Side-chain swaps in a nanobody against an Actinobaculum HMA domain-containing protein

The starting design is a 113-residue nanobody that lies across the strands of its target, an HMA domain-containing protein from Actinobaculum. All structures and outcomes here are computed predictions, and none has been measured.

Starting nanobody: QVQLQESGGGLVQPGGSLRLSCAASGTDASLDAMGWYRQAPGKERELVASIHEYDLRMYAESVEGRFTISRDNVKNTLYLQMNSLKPEDTAMYYCRDFIDSSWGQGTQVTVSS

Target, possibly one domain of the protein: MAIDFDRTIELKISGMTCAHCVEHVREELTELHNVENVVVTLGKSLSSALIYTPQDIPDEDLINAVAEAGDYKVEEIIR

Predicted structure:
Amino acid sequence: MAIDFDRTIELKISGMTCAHCVEHVREELTELHNVENVVVTLGKSLSSALIYTPQDIPDEDLINAVAEAGDYKVEEIIR
Amino acid sequence: QVQLQESGGGLVQPGGSLRLSCAASGTDASLDAMGWYRQAPGKERELVASIHEYDLRMYAESVEGRFTISRDNVKNTLYLQMNSLKPEDTAMYYCRDFIDSSWGQGTQVTVSS
């Protein structure tokens, strides 16, 4: 299935260990204003969240959303 | 650590096609979360296509229907098939491993008559 997007923001996130973590982070990021899709992938040391959105999102909102999901930390924001 | 090497760029006329390859090497090259980015001179780098677990594929609106991302896990190679190329597709194309946070060195695509 192909999904169209306008722009992306990538987050590198520490502290994620399981599928439950993935779903929580995905849910909180998806609730940000105008986010079209979020794909979260577990990594061995850092995990990746790809945010597909029509407009930029301030770093603060991204960091706060991840913090709302659990005891996870945004290590890097890549636009 | 994953090492990425792009190839397949070149000069092509509008309406033409190219297939980009990104060969991955390293002990943990899984290709589970990969993307193709492009950057034209004076422009910001942008994601044009991504492929995730379970073959979830995402495309920028500007390339949807024209570009196809795929991978071959036997060869550890990511592909971008680019059809119906336009002058605005002219850019340096990079592959990225989202899990390893790796970038390739890039391959130039130039679409000009």
């Amino acid at each position: 299935m192909a999904i169209d997007f306008d722009r992306t923001i990538e987050l590198k996130i520490s502290g994620m260990t399981c599928a439950h973590c993935v779903e929580h982070v995905r849910e909180e990021l998806t609730e940000l204003h105008n986010v079209e899709n979020v794909v979260v992938t577990l990594g061995k040391s850092l995990s990746s969240a790809l945010i597909y959105t029509p407009q930029d999102i301030p770093d603060e909102d991204l960091i706060n959303a991840v913090a709302e999901a659990g005891d996870y930390k945004v290590e890097e924001i890549i636009r | 650590q994953v090492q990425l090497q792009e190839s397949g760029g070149g000069l092509v006329q509008p309406g033409g096609s190219l297939r980009l390859s990104c060969a991955a090497s390293g002990t943990d090259a899984s290709l589970d979360a990969m993307g193709w980015y492009r950057q034209a001179p004076g422009k910001e780098r942008e994601l044009v296509a991504s492929i995730h677990e379970y073959d979830l594929r995402m495309y920028a609106e500007s390339v949807e229907g024209r570009f196809t991302i795929s991978r071959d896990n036997v060869k550890n190679t990511l592909y971008l098939q680019m059809n119906s190329l336009k002058p605005e597709d002219t850019a340096m194309y990079y592959c990225r491993d989202f899990i390893d946070s790796s970038w390739g060195q890039g391959t130039q695509v130039t679409v000009s008559s």

Numbering is sequential along each chain, not an antibody scheme. Binder Arg57 and Tyr59 in CDR2, with framework Glu61, pair backbone to backbone with target Ile3 and Phe5. CDR3 meets target Glu10, Lys12, Thr41 and Leu50. Every swap is in the binder, and each mutant is built on and compared with the current lead, the best design so far.

Q: Met58 in CDR2 rests against target Ile3, Phe5, Asn37 and Tyr52. What does p.Met58Phe do?

A: It brings a predicted gain and becomes the current lead. Phe58 keeps those neighbors and adds target Val39. A flat, rigid ring probably fills this largely hydrophobic patch better than a flexible chain.

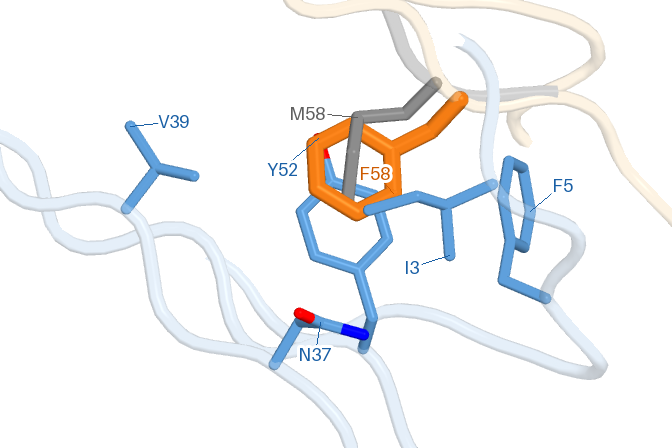
Binder p.Met58Phe, old side chain gray and new orange, with target Ile3, Phe5, Asn37, Val39 and Tyr52 in blue. Only one of the repeated predictions is pictured each time, with dashes for its possible hydrogen bonds; only those that persist from model to model count as bonds in the text.

Q: Asp55 in CDR2 grazes target Met1, and Ser101 in CDR3 hydrogen-bonds to target Lys12. How do p.Asp55Thr and p.Ser101Arg fare together?

A: The mutant ranks far worse. No reliable pose emerges, so contacts cannot explain the loss. Arginine may repel target Lys12, but neither swap is isolated.

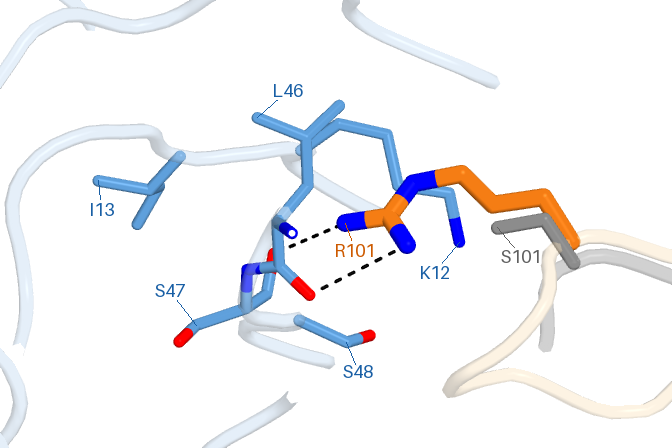
Binder p.Ser101Arg near target Lys12, Ile13 and Ser48.

Q: Phe98 in CDR3 lies against target Glu10 and Leu50, with a backbone hydrogen bond to Lys12. What follows from p.Phe98Trp?

A: Computed binding is about level, and the current lead stays. Trp98 keeps those contacts and hydrogen-bonds to target Glu10, while binder His52 loses target Leu50. The site appears to accept a larger ring without rewarding it.

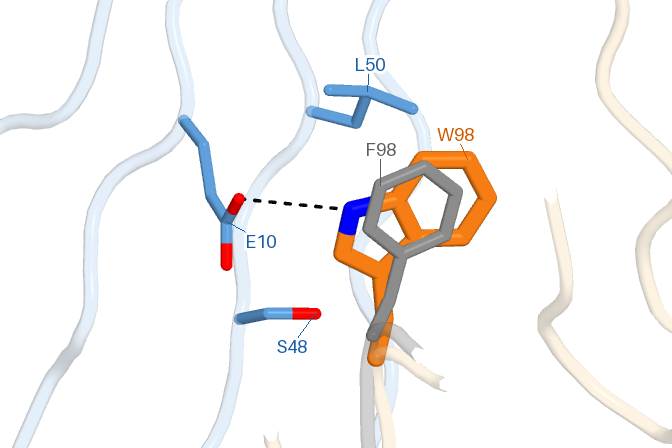
Binder p.Phe98Trp with target Glu10, Ser48 and Leu50.

Q: Ile99 in CDR3 leans on target Thr41, and Ser101 hydrogen-bonds to target Lys12. What about p.Ile99Ala with p.Ser101Asp?

A: The pair is favored by the calculation, and both swaps carry forward. Ala99 only brushes the target around Thr41 to Lys44, Asp101 just reaches target Lys12, and binder Ala33 now meets Thr41. A negative charge near lysine or reduced crowding could help, though their shares are unknown.

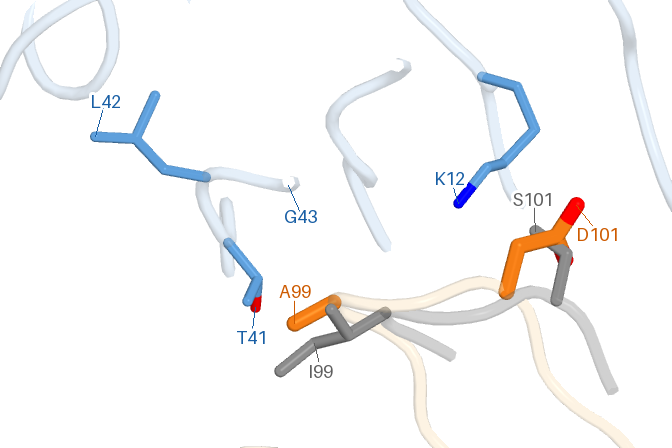
Binder p.Ile99Ala and p.Ser101Asp with target Lys12, Thr41, Leu42 and Gly43.

Q: Phe58 sits among target Ile3, Phe5, Asn37, Val39 and Tyr52. How does p.Phe58Trp compare?

A: It scores far below the current lead and cannot be placed on the target with confidence. The double ring is plausibly too bulky for this site.

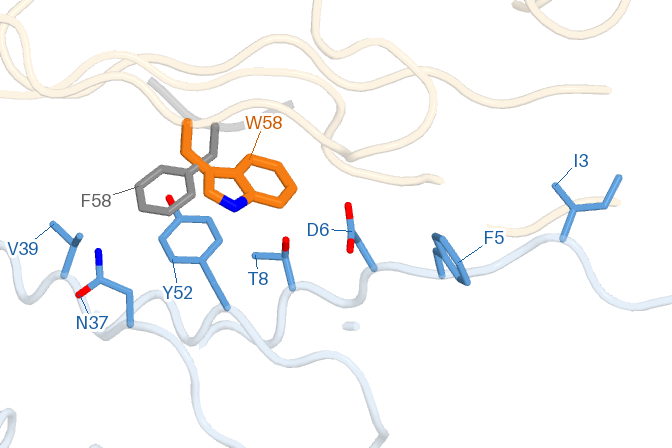
Binder p.Phe58Trp with target Ile3, Phe5, Val39 and Tyr52.

Q: Ser50 in CDR2 hydrogen-bonds to target Tyr52, and Phe98 now rests on target Leu50. What comes of p.Ser50Asn plus p.Phe98Asn?

A: The result is a large predicted loss. Asn50 keeps the hydrogen bond, while Asn98 makes a backbone hydrogen bond to target Lys12 but leaves Leu50. Lost hydrophobic contact is a likely cause, although Asn50 may contribute.

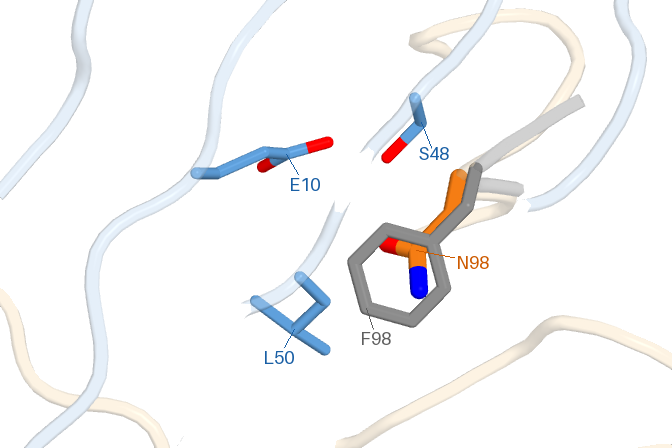
Binder p.Phe98Asn beside target Glu10, Ser48 and Leu50.

Q: With Phe98 against target Leu50, what does p.Phe98Ser do alone?

A: Computed binding goes down sharply. Serine likewise trades target Leu50 for a backbone hydrogen bond to Lys12. Since tryptophan is tolerated, this position seems to need a broad nonpolar surface to cover the leucine.

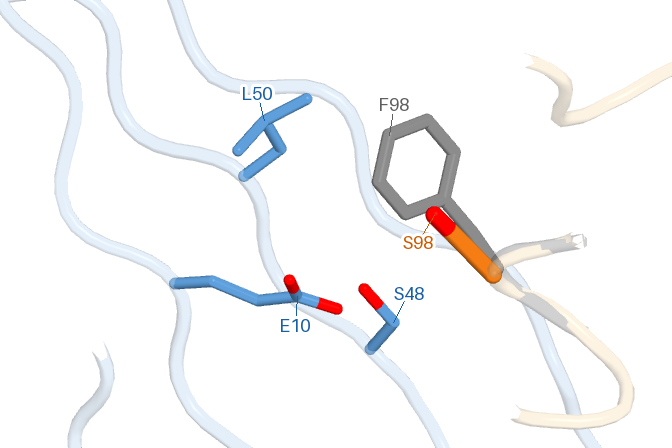
Binder p.Phe98Ser with target Glu10, Ser48 and Leu50.

Q: Arg57 pairs with the backbone of target Met1 and Ile3, and Phe58 occupies the patch around target Phe5 and Val39. How do p.Arg57Leu and p.Phe58Met rank?

A: Together they rank worse. Leu57 preserves the pairing and touches target Ala2, but Met58 misses target Asn37 and Val39. Poorer filling of the patch is the likely cost.

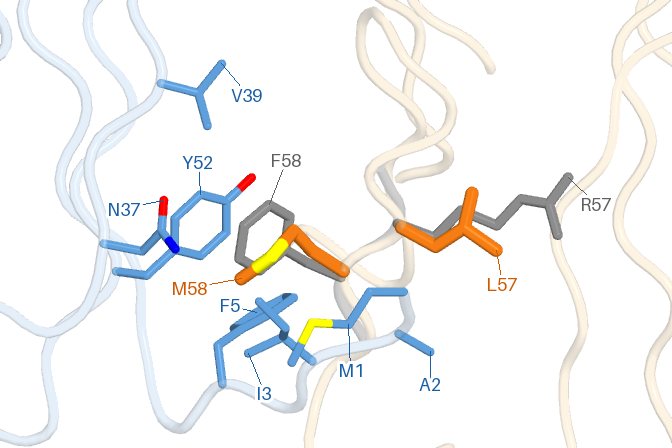
Binder p.Arg57Leu and p.Phe58Met with target Ala2, Ile3, Phe5, Val39 and Tyr52.

Q: Arg57 bonds to the target backbone at Met1 and Ile3, while Ala99 skims target Thr41 and the adjoining loop. What happens with p.Arg57Ala and p.Ala99Gln?

A: The calculation disfavors this mutant. Ala57 retains the backbone bonds, and Gln99 contacts target Thr41 and pairs with the Lys44 backbone. These contacts do not explain the loss.

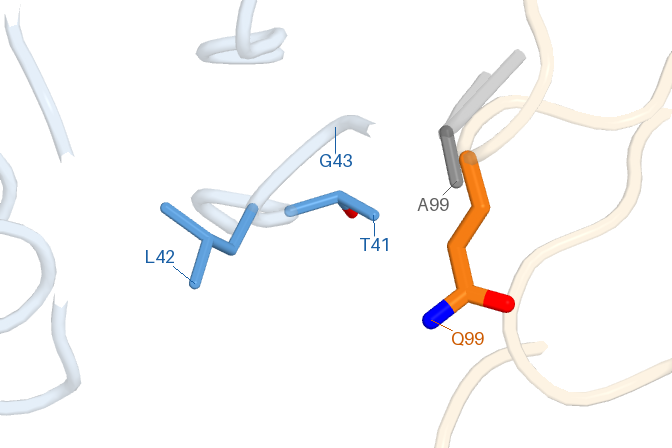
Binder p.Ala99Gln near target Thr41, Leu42 and Gly43.

Q: Phe58 reaches across target Phe5, Val39 and Tyr52, and Ala99 lightly meets the target loop beyond Thr41. What of p.Phe58Met with p.Ala99Ile?

A: This mutant ranks far worse. Ile99 engages target Lys44, but Met58 loses target Val39, and binder His52 loses its hydrogen bond to target Tyr52. Looser CDR2 contact may be responsible.

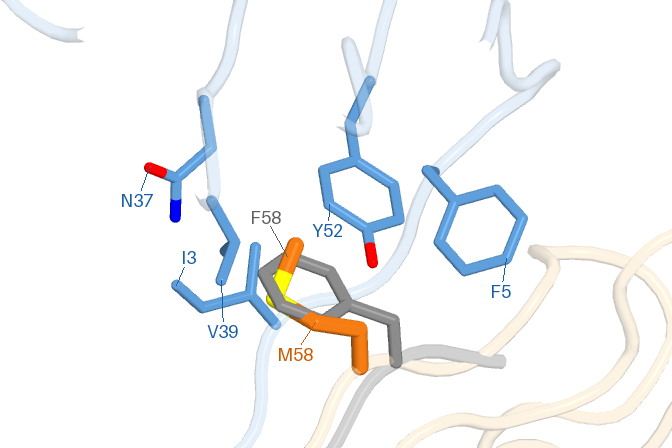
Binder p.Phe58Met among target Ile3, Phe5, Asn37, Val39 and Tyr52.

Q: Arg96 in CDR3 forms a salt bridge with target Glu10, close to the similarly charged target Lys12. Does p.Arg96Lys matter?

A: The ranking hardly moves, so Arg96 stays. Lys96 keeps the bridge and avoids target Lys12, while binder Asp101 ends up near the acidic target Glu10. Either positive side chain seems adequate.

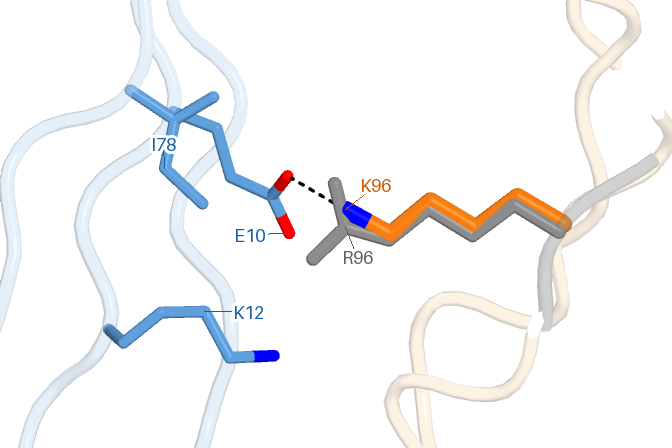
Binder p.Arg96Lys with target Glu10, Lys12 and Ile78.

Q: Arg57 runs along target Met1 and Ile3, and Phe58 spans target Ile3, Phe5, Asn37, Val39 and Tyr52. How do p.Arg57Leu and p.Phe58Ala fare?

A: They score below the current lead. Leu57 keeps the backbone bonds and adds target Ala2, while Ala58 loses target Asn37 and Val39. A methyl group is presumably too small to span the patch.

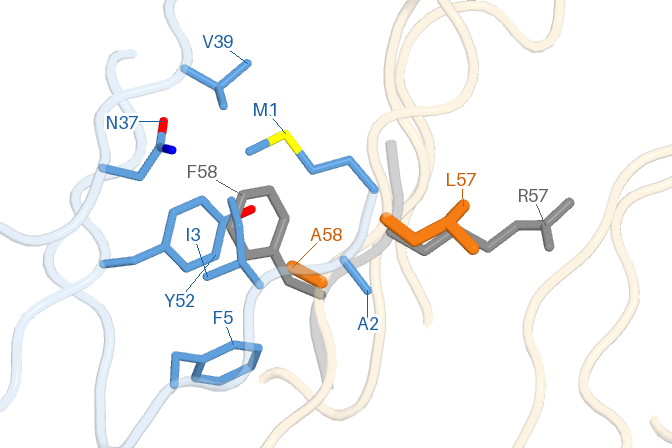
Binder p.Arg57Leu and p.Phe58Ala with target Ala2, Ile3, Phe5, Val39 and Tyr52.

Q: Asp55 has only glancing contact with target Met1, and Arg57 pairs with target Met1 and Ile3. What do p.Asp55Ile and p.Arg57Phe bring?

A: They bring a predicted loss. Ile55 gains a backbone bond to target Met1, and Phe57 covers target Met1 and Ala2, while binder Ala33 leaves target Thr41. Hydrophobic contact with a chain end may be worth little, but the cause is unclear.

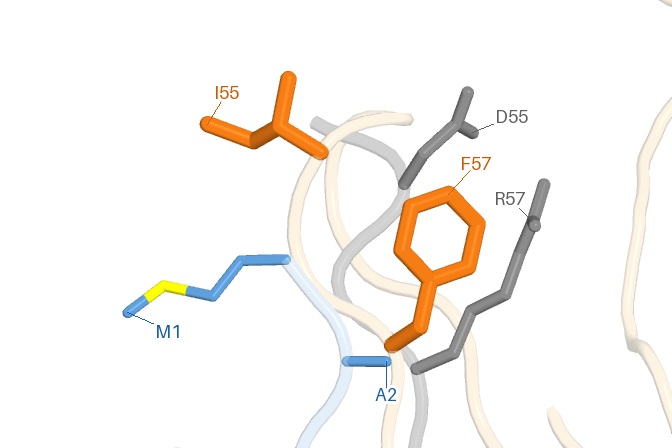
Binder p.Asp55Ile and p.Arg57Phe beside target Met1 and Ala2.

Q: Phe58 contacts target Ile3, Phe5, Asn37, Val39 and Tyr52. What does p.Phe58Met do by itself?

A: Computed binding drops steeply. Met58 keeps all but target Val39, which supports the idea that the ring's fit matters. The same swap costs less alongside p.Arg57Leu, so Leu57 may partly compensate in that setting.

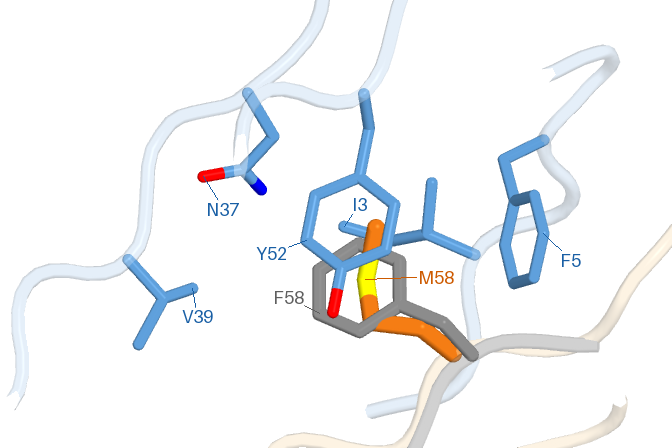
Binder p.Phe58Met with target Ile3, Phe5, Asn37, Val39 and Tyr52.

Q: Tyr59 touches target Ala2 and pairs with the Ile3 and Phe5 backbone, and Phe98 covers target Leu50. How does p.Tyr59Ile with p.Phe98Trp compare?

A: The mutant scores above the current lead and replaces it. Ile59 keeps its predecessor's contacts and adds target Asp4, and Trp98 covers target Ser48 as well as Leu50. Beta-branched isoleucine suits strands and may steady the pairing. Tryptophan alone is neutral in an earlier design, which hints at Ile59 or the combination without settling the credit.

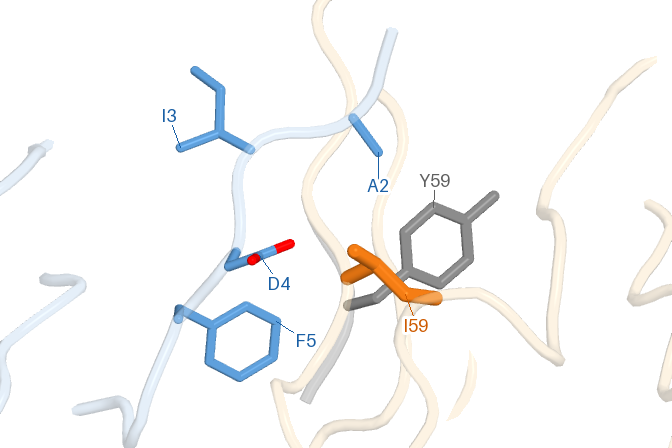
Binder p.Tyr59Ile along target Ala2, Ile3, Asp4 and Phe5.

Q: Phe58 still sits by target Phe5, Asn37 and Val39, and Asp101 now forms a salt bridge with target Lys12. What follows from p.Phe58Ile and p.Asp101Thr?

A: The pair is strongly disfavored by the calculation. Ile58 loses target Asn37 and Val39, and Thr101 scarcely reaches target Lys12. Losing the ring, the charge pair or both could account for it.

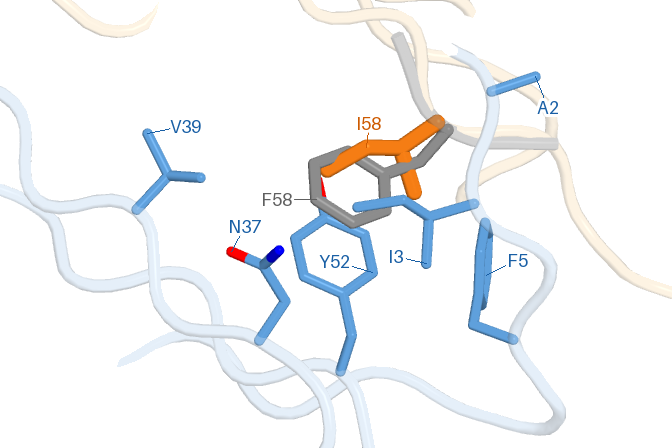
Binder p.Phe58Ile with target Ile3, Phe5, Asn37, Val39 and Tyr52.

The best design overall carries p.Met58Phe, p.Tyr59Ile, p.Phe98Trp, p.Ile99Ala and p.Ser101Asp. It ranks far better than the start, and its interface is predicted with confidence.

Final nanobody: QVQLQESGGGLVQPGGSLRLSCAASGTDASLDAMGWYRQAPGKERELVASIHEYDLRFIAESVEGRFTISRDNVKNTLYLQMNSLKPEDTAMYYCRDWADDSWGQGTQVTVSS

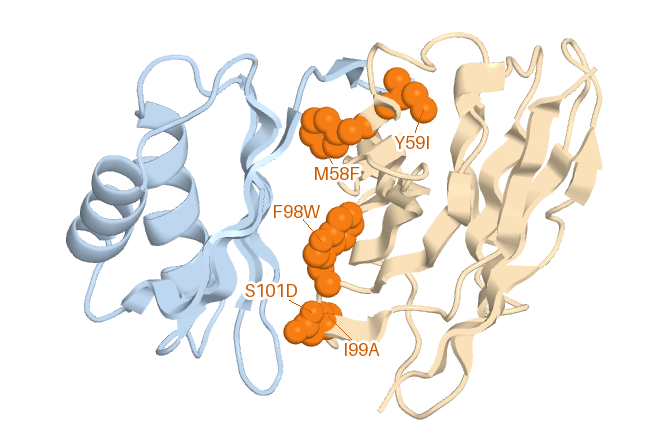
The final complex, target pale blue and binder pale orange, with side chains that differ from the start as orange spheres.

Against this target, the predictions favor a binder whose positions 57, 59 and 61 pair with the target backbone at Ile3 and Phe5, with phenylalanine at 58 filling the patch that extends to target Val39 and Tyr52. Binder Ser50 and His52 hydrogen-bond to that tyrosine. In CDR3, they favor an aromatic ring at 98 over target Leu50 and accept arginine or lysine at 96 opposite target Glu10. Isoleucine at 59, alanine at 99 and aspartate at 101 near target Lys12 are supported only as parts of paired swaps.

The predictions argue against smaller, aliphatic or bulkier replacements for binder Phe58 and against small polar residues at 98. Less certainly, they discourage a positive charge at 101 and hydrophobic residues placed together at 55 and 57, where added contacts bring no predicted gain.